Target, a glutaredoxin-like protein from Lachancea: MLFIRRFHAASALANYAHVNLTLFSKANCGLCDKAKGVLSQVLAEKPYADIGVKIIDIDEPQNKEWWTKYCLDVPVLHIENTKNPGSLSKIFHKLDVDQVKHQVQDSQ

Starting binder, a nanobody (VHH) of 119 residues: EVQLVESGGGVVQPGGSLRLSCAASGFKIILWDMSWVRQAPGKGPEWVSSINANGDRTLYADSVKGRFTISRDNSKNTLYLQMNSLRPEDTALYYCAKEYEGTGALEYSSQGTLVTVSS

Predicted structure:
């Protein structure tokens, strides 16, 4: 039983590698620091370790559309499963480890 | 617990190069803007360079611009500083730091890695 195309190691690495997290943050945002701490805890656990992460600083000039949308709401977390179109969920203001894990799981 | 462990310092002649490393544990650097700070003997801390969480924006102090290059390897949870064309005034204890958005404060270890540039 030998398969040249067998990359079972890749399929065994993470249950949630198809999930992307986008954290919207800004300067002078203590809750954003706390949100990053929560995400650090989530990503330290193996099922979540390969989740894609992107930080958007809404104060950057190229992010004006996001500033307009979220300036009063940061931190905002988008959770999206790239294999499940329309799976976008959002957590506003305050993140919790179990809440993030739950939304990641529910994105399946 | 958050830990930052710097390495790669040493003694080098003027014009030489060193590559500093900073291994992070207890948090994921992919989520944080990261910086290098140095402290020369008898002086206060001096900001050297920063790189944003995404890695697509870097900033340098004028004194090191063109000679130093900051980089990050998020898969290894490690920050780097490539130092070229070193000068005696670069002699300092170098620290990596996590940047807090709330205050702009930098959190760094008490250890650092010593760079000595002497002829």
């Amino acid at each position: 039983m030998l398969f040249i195309r067998r990359f079972h190691a890749a399929s065994a690495l993470a249950n949630y590698a198809h999930v992307n997290l986008t954290l919207f943050s800004k300067a002078n945002c203590g809750l954003c620091d706390k949100a990053k701490g929560v995400l650090s805890q989530v990503l330290a656990e193996k099922p979540y370790a390969d989740i894609g992460v992107k930080i958007i600083d809404i104060d950057e000039p190229q992010n004006k559309e996001w500033w307009t949308k979220y300036c009063l709401d940061v931190p905002v977390l988008h959770i999206e499963n790239t294999k499940n179109p329309g799976s976008l969920s959002k957590i506003f203001h305050k993140l919790d480890v179990d809440q993030v894990k739950h939304q990641v799981q529910d994105s399946q | 617990e958050v830990q930052l462990v710097e390495s790669g310092g040493g003694v080098v002649q003027p014009g030489g190069s060193l590559r500093l490393s900073c291994a992070a544990s207890g948090f994921k650097i992919i989520l944080w803007d990261m910086s290098w700070v140095r402290q020369a003997p008898g002086k206060g801390p001096e900001w050297v360079s920063s790189i944003n969480a995404n890695g697509d924006r870097t900033l340098y102090a004028d004194s090191v611009k063109g000679r130093f290059t900051i980089s990050r390897d998020n898969s290894k949870n490690t920050l780097y500083l490539q130092m070229n064309s070193l000068r005696p005034e670069d002699t300092a204890l170098y620290y990596c730091a996590k940047e807090y958005e709330g205050t702009g404060a930098l959190e760094y270890s008490s250890q650092g890695t010593l760079v000595t540039v002497s002829s």

Numbering runs sequentially along each chain, without an antibody scheme. Every structure and binding effect described here is computed, not measured.

The site spans a helical stretch of the target bearing Asp33, Lys36, Leu39, Ser40 and Leu43, a strand bearing Val53 and Ile55, and loops bearing Asn28, Glu60 and Gln62. At the start, the binder's Lys28, Leu31 and Trp32 lie along the helix, and its Ala53 and Asn54 meet the strand. Binder Arg57 pairs with target Glu60, while binder Tyr100, Glu101 and Gly102 gather around target Asp33.

## Design 1

With phenylalanine 27 to serine and aspartate 33 to asparagine, predicted binding comes out stronger than for the starting design. Binder Phe27 only grazes target Ser40, whereas the small, polar Ser27 hydrogen-bonds to it. Binder position 33 has no steady target contact in either form, and packing is lost between binder Lys28 and target Leu43 and between binder Trp32 and target Asp33. The new hydrogen bond may explain the gain, but the substitutions are not separated here. Both carry forward in the running best.

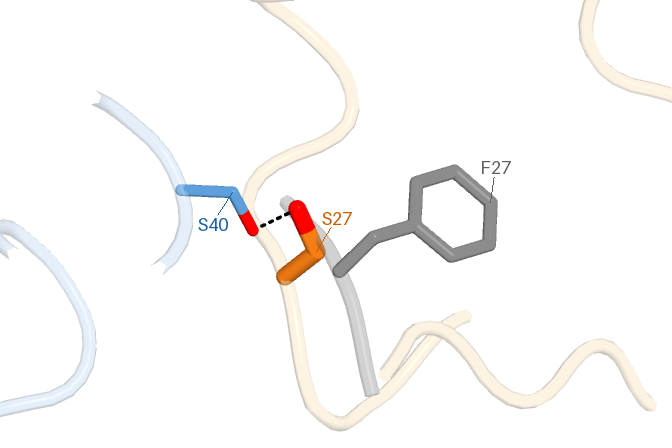
Phenylalanine 27 to serine beside target Ser40, with the old side chain gray, the new one orange and the target blue. Dashes in these pictures mark polar contacts in a single prediction; some don't hold up in repeat predictions, and the text doesn't count them.

## Design 2

Carrying glutamate 101 to histidine, the binder is predicted to bind worse than the running best. Binder Glu101 makes a salt bridge with target Lys36, and its backbone hydrogen-bonds to target Asp33 and to the backbone of target Asn28. Histidine keeps only the bond to Asp33. Its ring may fit poorly enough to disturb the backbone pairing, and the substitution is dropped.

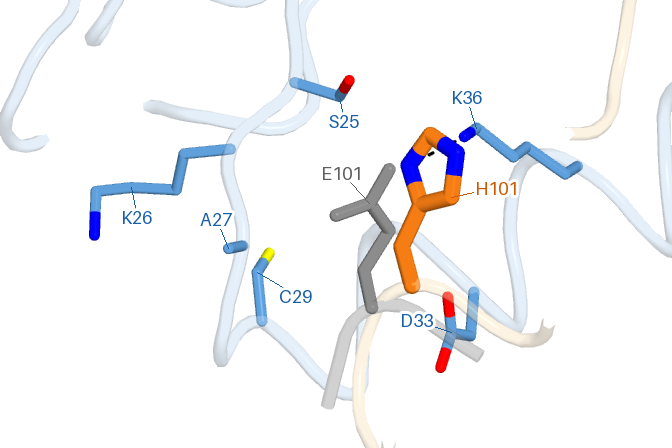
Glutamate 101 to histidine, with target Ser25, Cys29, Asp33 and Lys36.

## Design 3

According to the structural model, leucine 31 to tyrosine sharply decreases binding to the target. Binder Leu31 nestles against target Leu39 and Ser40 while its backbone hydrogen-bonds to target Lys36. The variant cannot be placed reliably on the target. A longer aromatic side chain with a polar tip probably overfills this spot on the helix, so leucine stays.

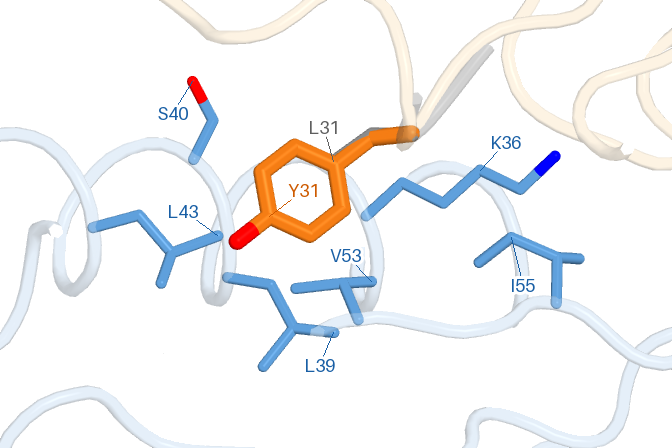
Leucine 31 to tyrosine, overlaid on the earlier pose, with target Lys36, Leu39, Ser40 and Leu43.

## Design 4

The binder is changed by tryptophan 32 to methionine and arginine 57 to asparagine. What follows for predicted binding is severe impairment, with no dependable pose. In the running best, binder Trp32 leans on target Lys36 and binder Arg57 forms a salt bridge with target Glu60. Methionine lacks the broad ring, and asparagine lacks both reach and charge. Either loss could be responsible, and neither substitution is kept.

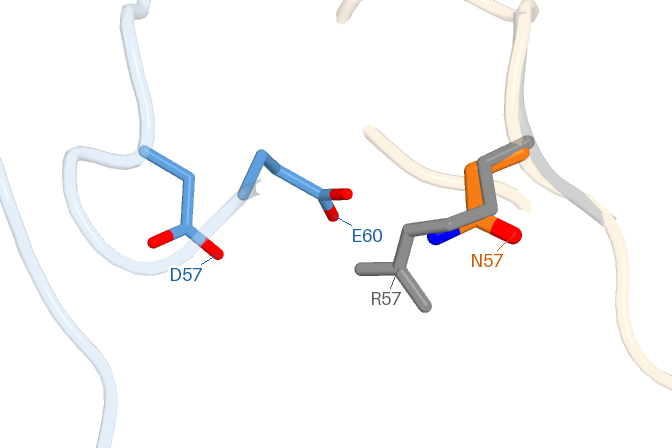
Arginine 57 to asparagine, with target Asp57 and Glu60.

## Design 5

Tyrosine 100 to asparagine basically leaves computed binding where it is. Binder Tyr100 rests against target Asp33, which the shorter asparagine hardly reaches. Binder Gly102 loses its backbone hydrogen bond to that aspartate, while binder Glu101 gains packing against target Lys36. These changes may offset each other, and the running best keeps its tyrosine.

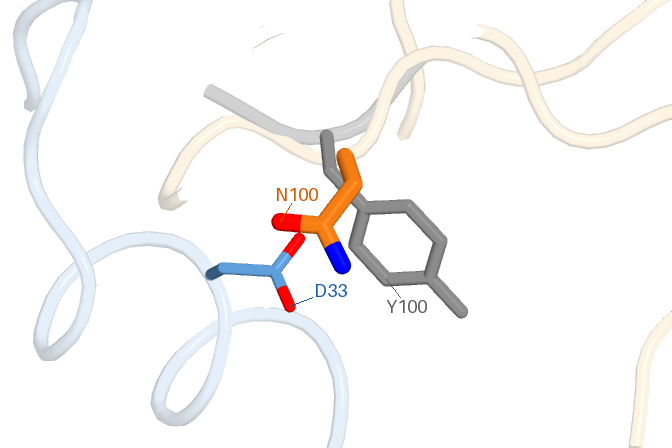
Tyrosine 100 to asparagine, with target Asp33.

## Design 6

Asparagine 54 to serine, applied to the running best, yields a binder predicted to be tighter. Binder Asn54 hydrogen-bonds to the backbone of target Ile55, whereas serine merely brushes target Ile55 and Asp57. Nearby, binder Asp56 gains a hydrogen bond to target Gln62, though it also approaches the like charge of target Glu60. The smaller side chain may let this loop settle more favorably. Ser54 joins the running best.

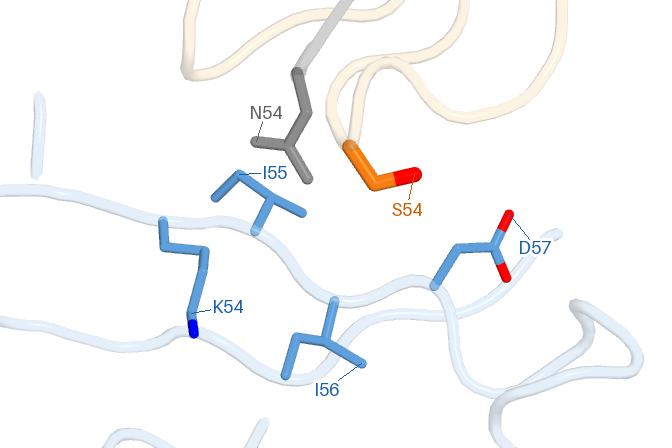
Asparagine 54 to serine, with target Lys54, Ile55, Ile56 and Asp57.

## Design 7

With serine 27 to isoleucine and aspartate 56 to threonine, modelled binding comes out far weaker than for the running best. No trustworthy pose emerges. Isoleucine has no hydroxyl to replace that of binder Ser27 at target Ser40, and threonine may not meet target Gln62 as binder Asp56 does. Removing a negative charge near target Glu60 does not rescue the pair. Their separate effects are unknown, and both are dropped.

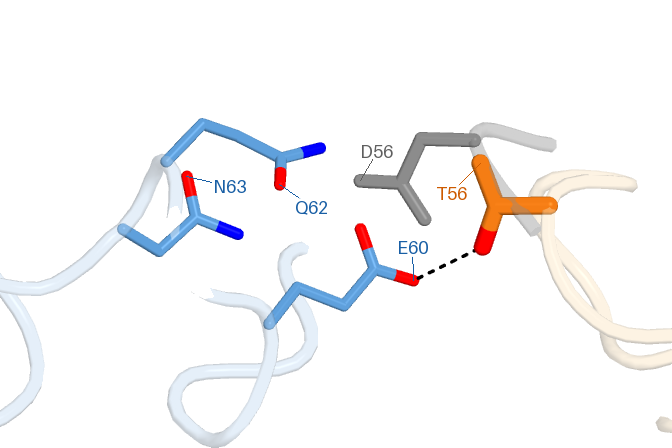
Aspartate 56 to threonine, with target Glu60, Gln62 and Asn63.

## Design 8

Carrying lysine 28 to methionine and isoleucine 30 to tryptophan, the binder is expected to bind much worse than the running best. Binder Lys28 touches target Leu43 and hydrogen-bonds to the backbone of target Ala49. Methionine gives up that bond and lies along target Ser40, Leu43 and Ala44. Binder Ile30 skims target Val53 and Ile55, while tryptophan presses on target Leu43 and Val53.

Elsewhere, packing against target Asp33 passes from binder Glu101 to binder Trp32, and binder Ser27 loses its hydrogen bond to target Ser40. The added hydrophobic contact apparently cannot repay the lost polar bonds. Neither substitution is retained.

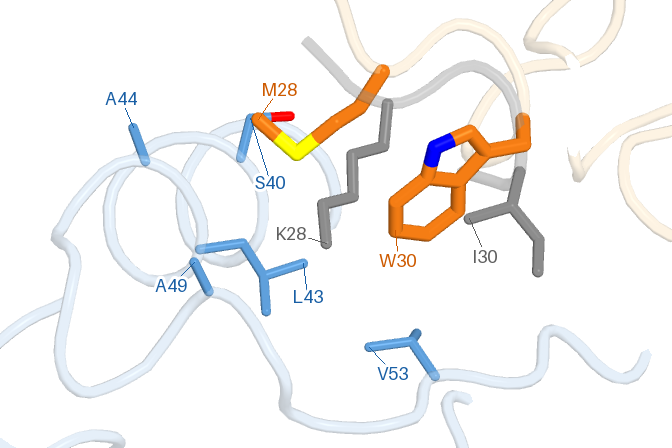
Lysine 28 to methionine and isoleucine 30 to tryptophan, with target Ser40, Leu43, Ala44, Ala49 and Val53.

## Design 9

According to the structural model, glutamate 101 to lysine greatly decreases binding. The variant has no reliable placement, so its contacts are unknown. Lysine puts a long, positive side chain where binder Glu101 pairs with target Lys36, plausibly turning attraction into repulsion. The running best stands.

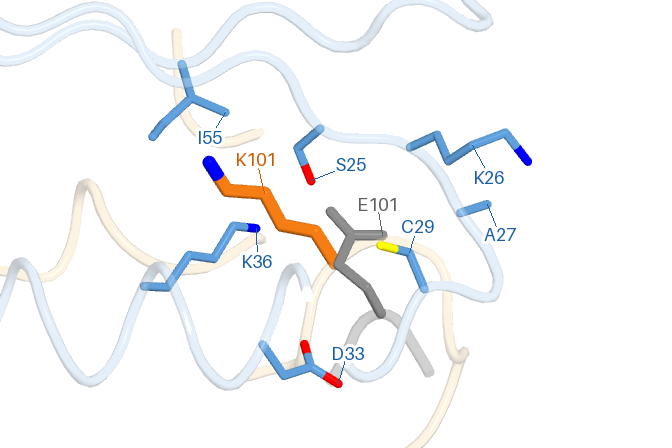
Glutamate 101 to lysine, overlaid on the earlier pose, with target Ser25, Asp33, Lys36 and Ile55.

## Design 10

The binder is changed by serine 27 to alanine, and what follows for predicted binding is impairment. Alanine lacks the hydroxyl, and the hydrogen bond to target Ser40 fades to a glancing contact. This single substitution suggests that small size alone is not enough and that the bond itself contributes. Serine stays.

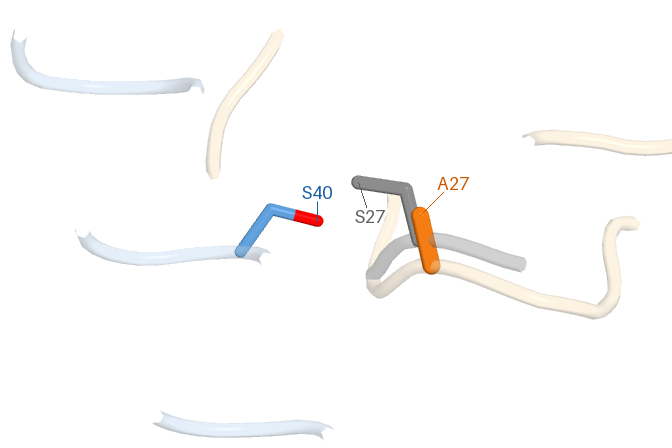
Serine 27 to alanine, with target Ser40.

## Design 11

Tyrosine 100 to arginine pushes computed binding steeply downward. Binder Tyr100 lies against target Asp33, so a positive side chain might seem a natural partner, yet no convincing complex results. The contacts do not explain why arginine fares so much worse than asparagine. Tyrosine remains.

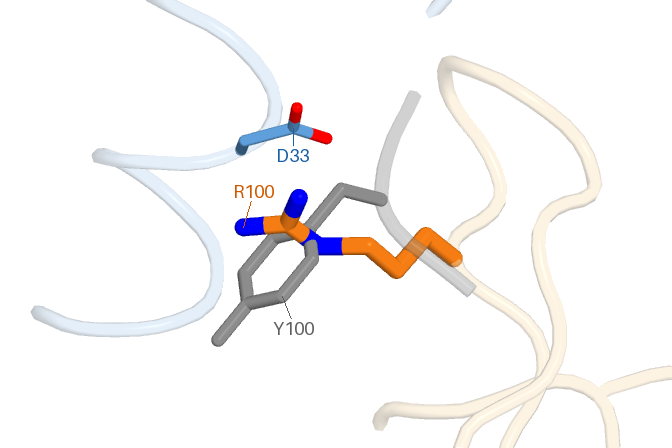
Tyrosine 100 to arginine, with target Asp33.

## Design 12

Glutamate 101 to valine, applied to the running best, yields a tighter binder in the prediction. Valine preserves the backbone hydrogen bonds to target Asn28 and Asp33, while giving up the salt bridge with target Lys36 and the packing against Asp33. No new contact accounts for the gain. Set beside histidine and lysine, the result suggests that backbone pairing matters more than the salt bridge. A compact, branched side chain may support that pairing without the cost of stripping water from a charge. Val101 carries forward.

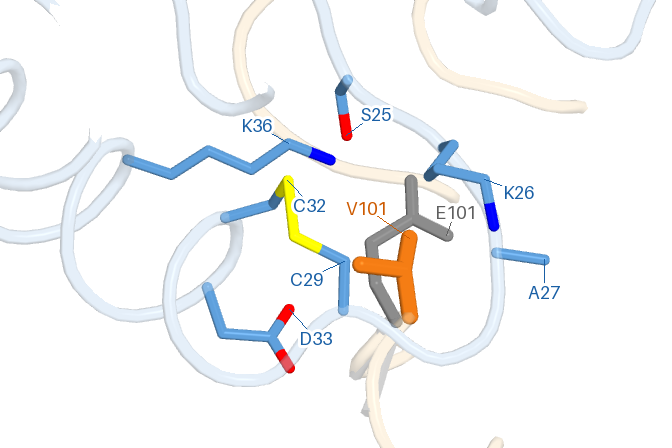
Glutamate 101 to valine, with target Ser25, Cys29, Cys32, Asp33 and Lys36.

## Design 13

With isoleucine 30 to tryptophan, predicted binding comes out far weaker than for the running best. Binder Ile30 now sits against target Val53, and the tryptophan variant finds no assured pose, probably because the ring is too bulky. Tryptophan may therefore also contribute to the loss in design 8, though that does not clear the methionine. Isoleucine stays.

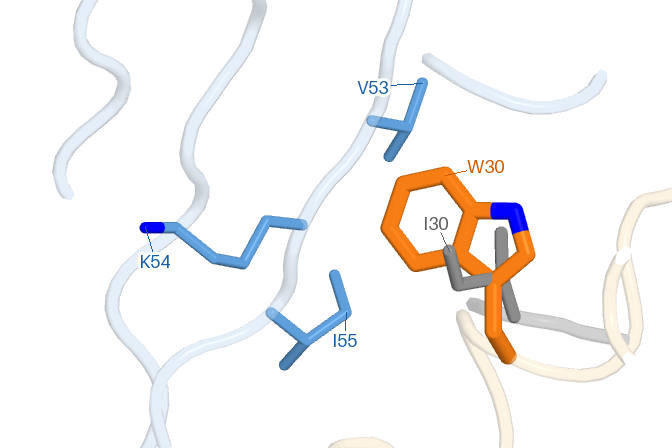
Isoleucine 30 to tryptophan, overlaid on the earlier pose, with target Val53, Lys54 and Ile55.

## Design 14

Carrying serine 54 to methionine, the binder is modelled as binding much worse than the running best. Binder Ser54 makes only light contact with target Ile55, and with methionine the placement becomes uncertain. Serine outranks both asparagine and methionine here, which suggests little room beside the target's strand. Serine is retained.

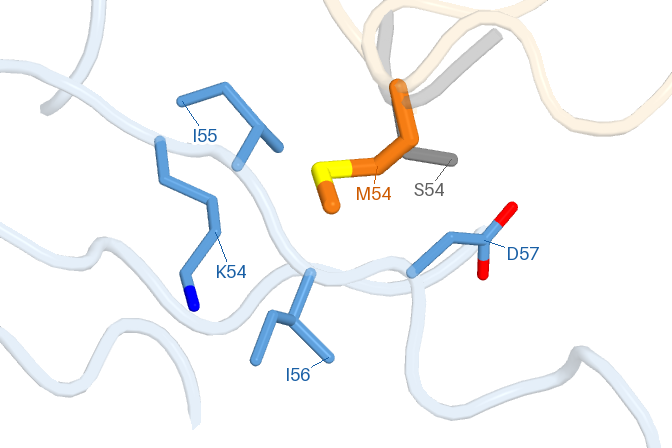
Serine 54 to methionine, overlaid on the earlier pose, with target Lys54, Ile55, Ile56 and Asp57.

## Design 15

According to the structural model, glycine 26 to serine together with arginine 57 to lysine strongly decreases binding. Lysine keeps arginine's packing and salt bridge with target Glu60. Binder position 26 loses its faint contact with target Ser40, and neighboring Ser27 loses its hydrogen bond there, although binder Lys28 gains contact with target Leu43. Replacing the flexible glycine may reshape the loop, but a cost from lysine cannot be excluded. Both are dropped.

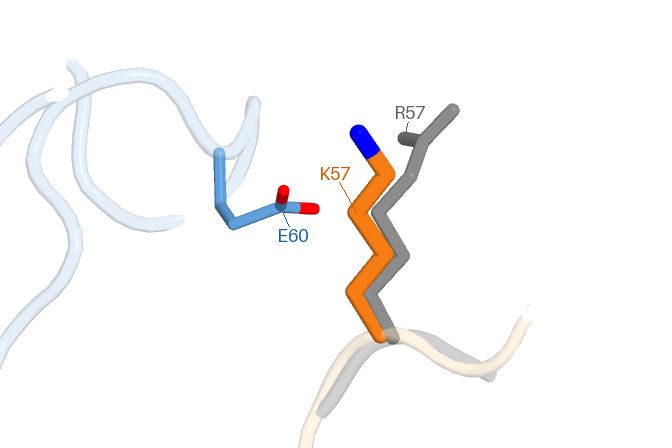
Arginine 57 to lysine, with target Glu60.

## Design 16

The binder is changed by tryptophan 32 to tyrosine. What follows is a large impairment of expected binding. Binder Trp32 covers target Lys36 and Gly37, and the tyrosine variant has no well-defined pose. Glycine leaves an open patch on a helix, which tryptophan's double ring may fill better than a single ring. Tryptophan stays.

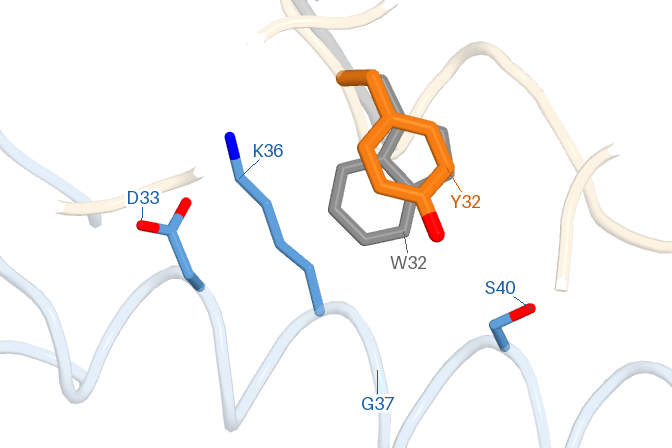
Tryptophan 32 to tyrosine, overlaid on the earlier pose, with target Asp33, Lys36, Gly37 and Ser40.

## Design 17

Together, serine 27 to phenylalanine and glycine 102 to aspartate push predicted binding far downward. The complex cannot be modelled with confidence. Phenylalanine removes the hydroxyl that bonds to target Ser40, and aspartate adds bulk and negative charge where the backbone of binder Gly102 meets the acidic target Asp33. Both could hurt, and neither is kept.

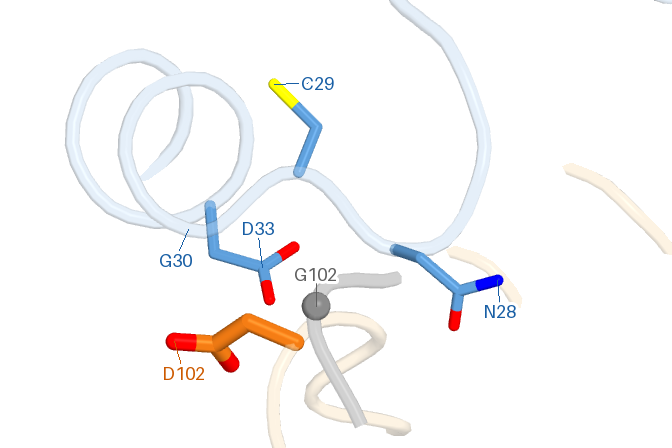
Glycine 102 to aspartate, with target Asn28, Cys29, Gly30 and Asp33.

## Design 18

Aspartate 56 to glutamate yields a binder computed to be about equivalent to the running best. Glutamate keeps the hydrogen bond to target Gln62 and no longer sits close to the like charge of target Glu60. That relief may be small, or offset by the more flexible side chain. Aspartate remains.

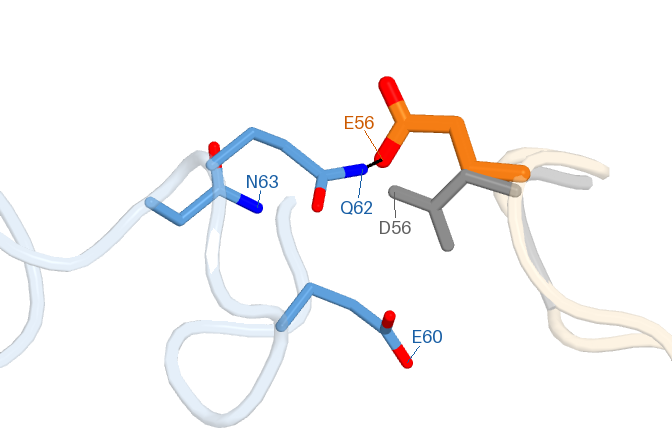
Aspartate 56 to glutamate, with target Glu60, Gln62 and Asn63.

## The overall best

Design 12 ranks highest in the series: EVQLVESGGGVVQPGGSLRLSCAASGSKIILWNMSWVRQAPGKGPEWVSSINASGDRTLYADSVKGRFTISRDNSKNTLYLQMNSLRPEDTALYYCAKEYVGTGALEYSSQGTLVTVSS

It carries phenylalanine 27 to serine, aspartate 33 to asparagine, asparagine 54 to serine and glutamate 101 to valine. Its predicted binding is far better than that of the start, and its interface is modelled with moderate confidence.

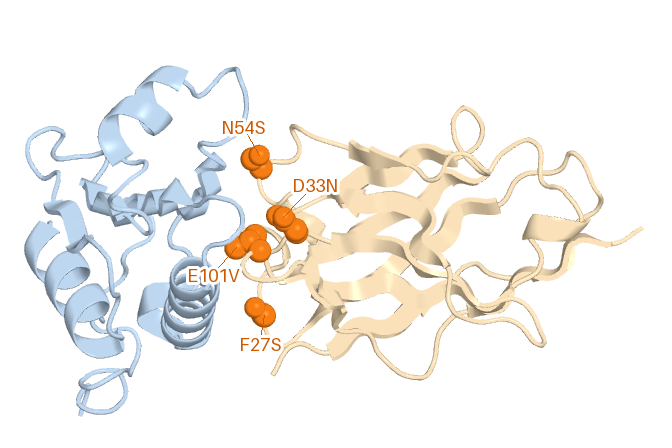
The whole final complex, with the target pale blue, the binder pale orange and the side chains that differ from the start as orange spheres.

## What this target wants

Along the helix, the predictions favor a small hydrogen-bonding side chain at binder position 27 facing target Ser40, leucine at binder position 31 against target Leu39 and Ser40, and tryptophan at binder position 32 over target Lys36 and Gly37. Beside the strand, they favor the moderate bulk of binder Ile30 against target Val53 and a small serine at binder position 54.

Around target Asn28 and Asp33, they favor backbone hydrogen bonds from the binder's compact Val101 and its Gly102, with tyrosine or asparagine acceptable at position 100. Either acidic residue at binder position 56 reaches target Gln62. The best design also links binder Lys28 to target Ala49, binder Ala53 to target Ile55 and binder Arg57 to target Glu60, though none of these is tested alone.

The predictions disfavor added bulk at binder positions 30, 31 and 54, alanine at 27, tyrosine at 32, arginine at 100, and histidine or lysine at 101. Overall, they favor close fit and preserved hydrogen bonds at target Ser40 and Asn28 over larger side chains or added positive charge.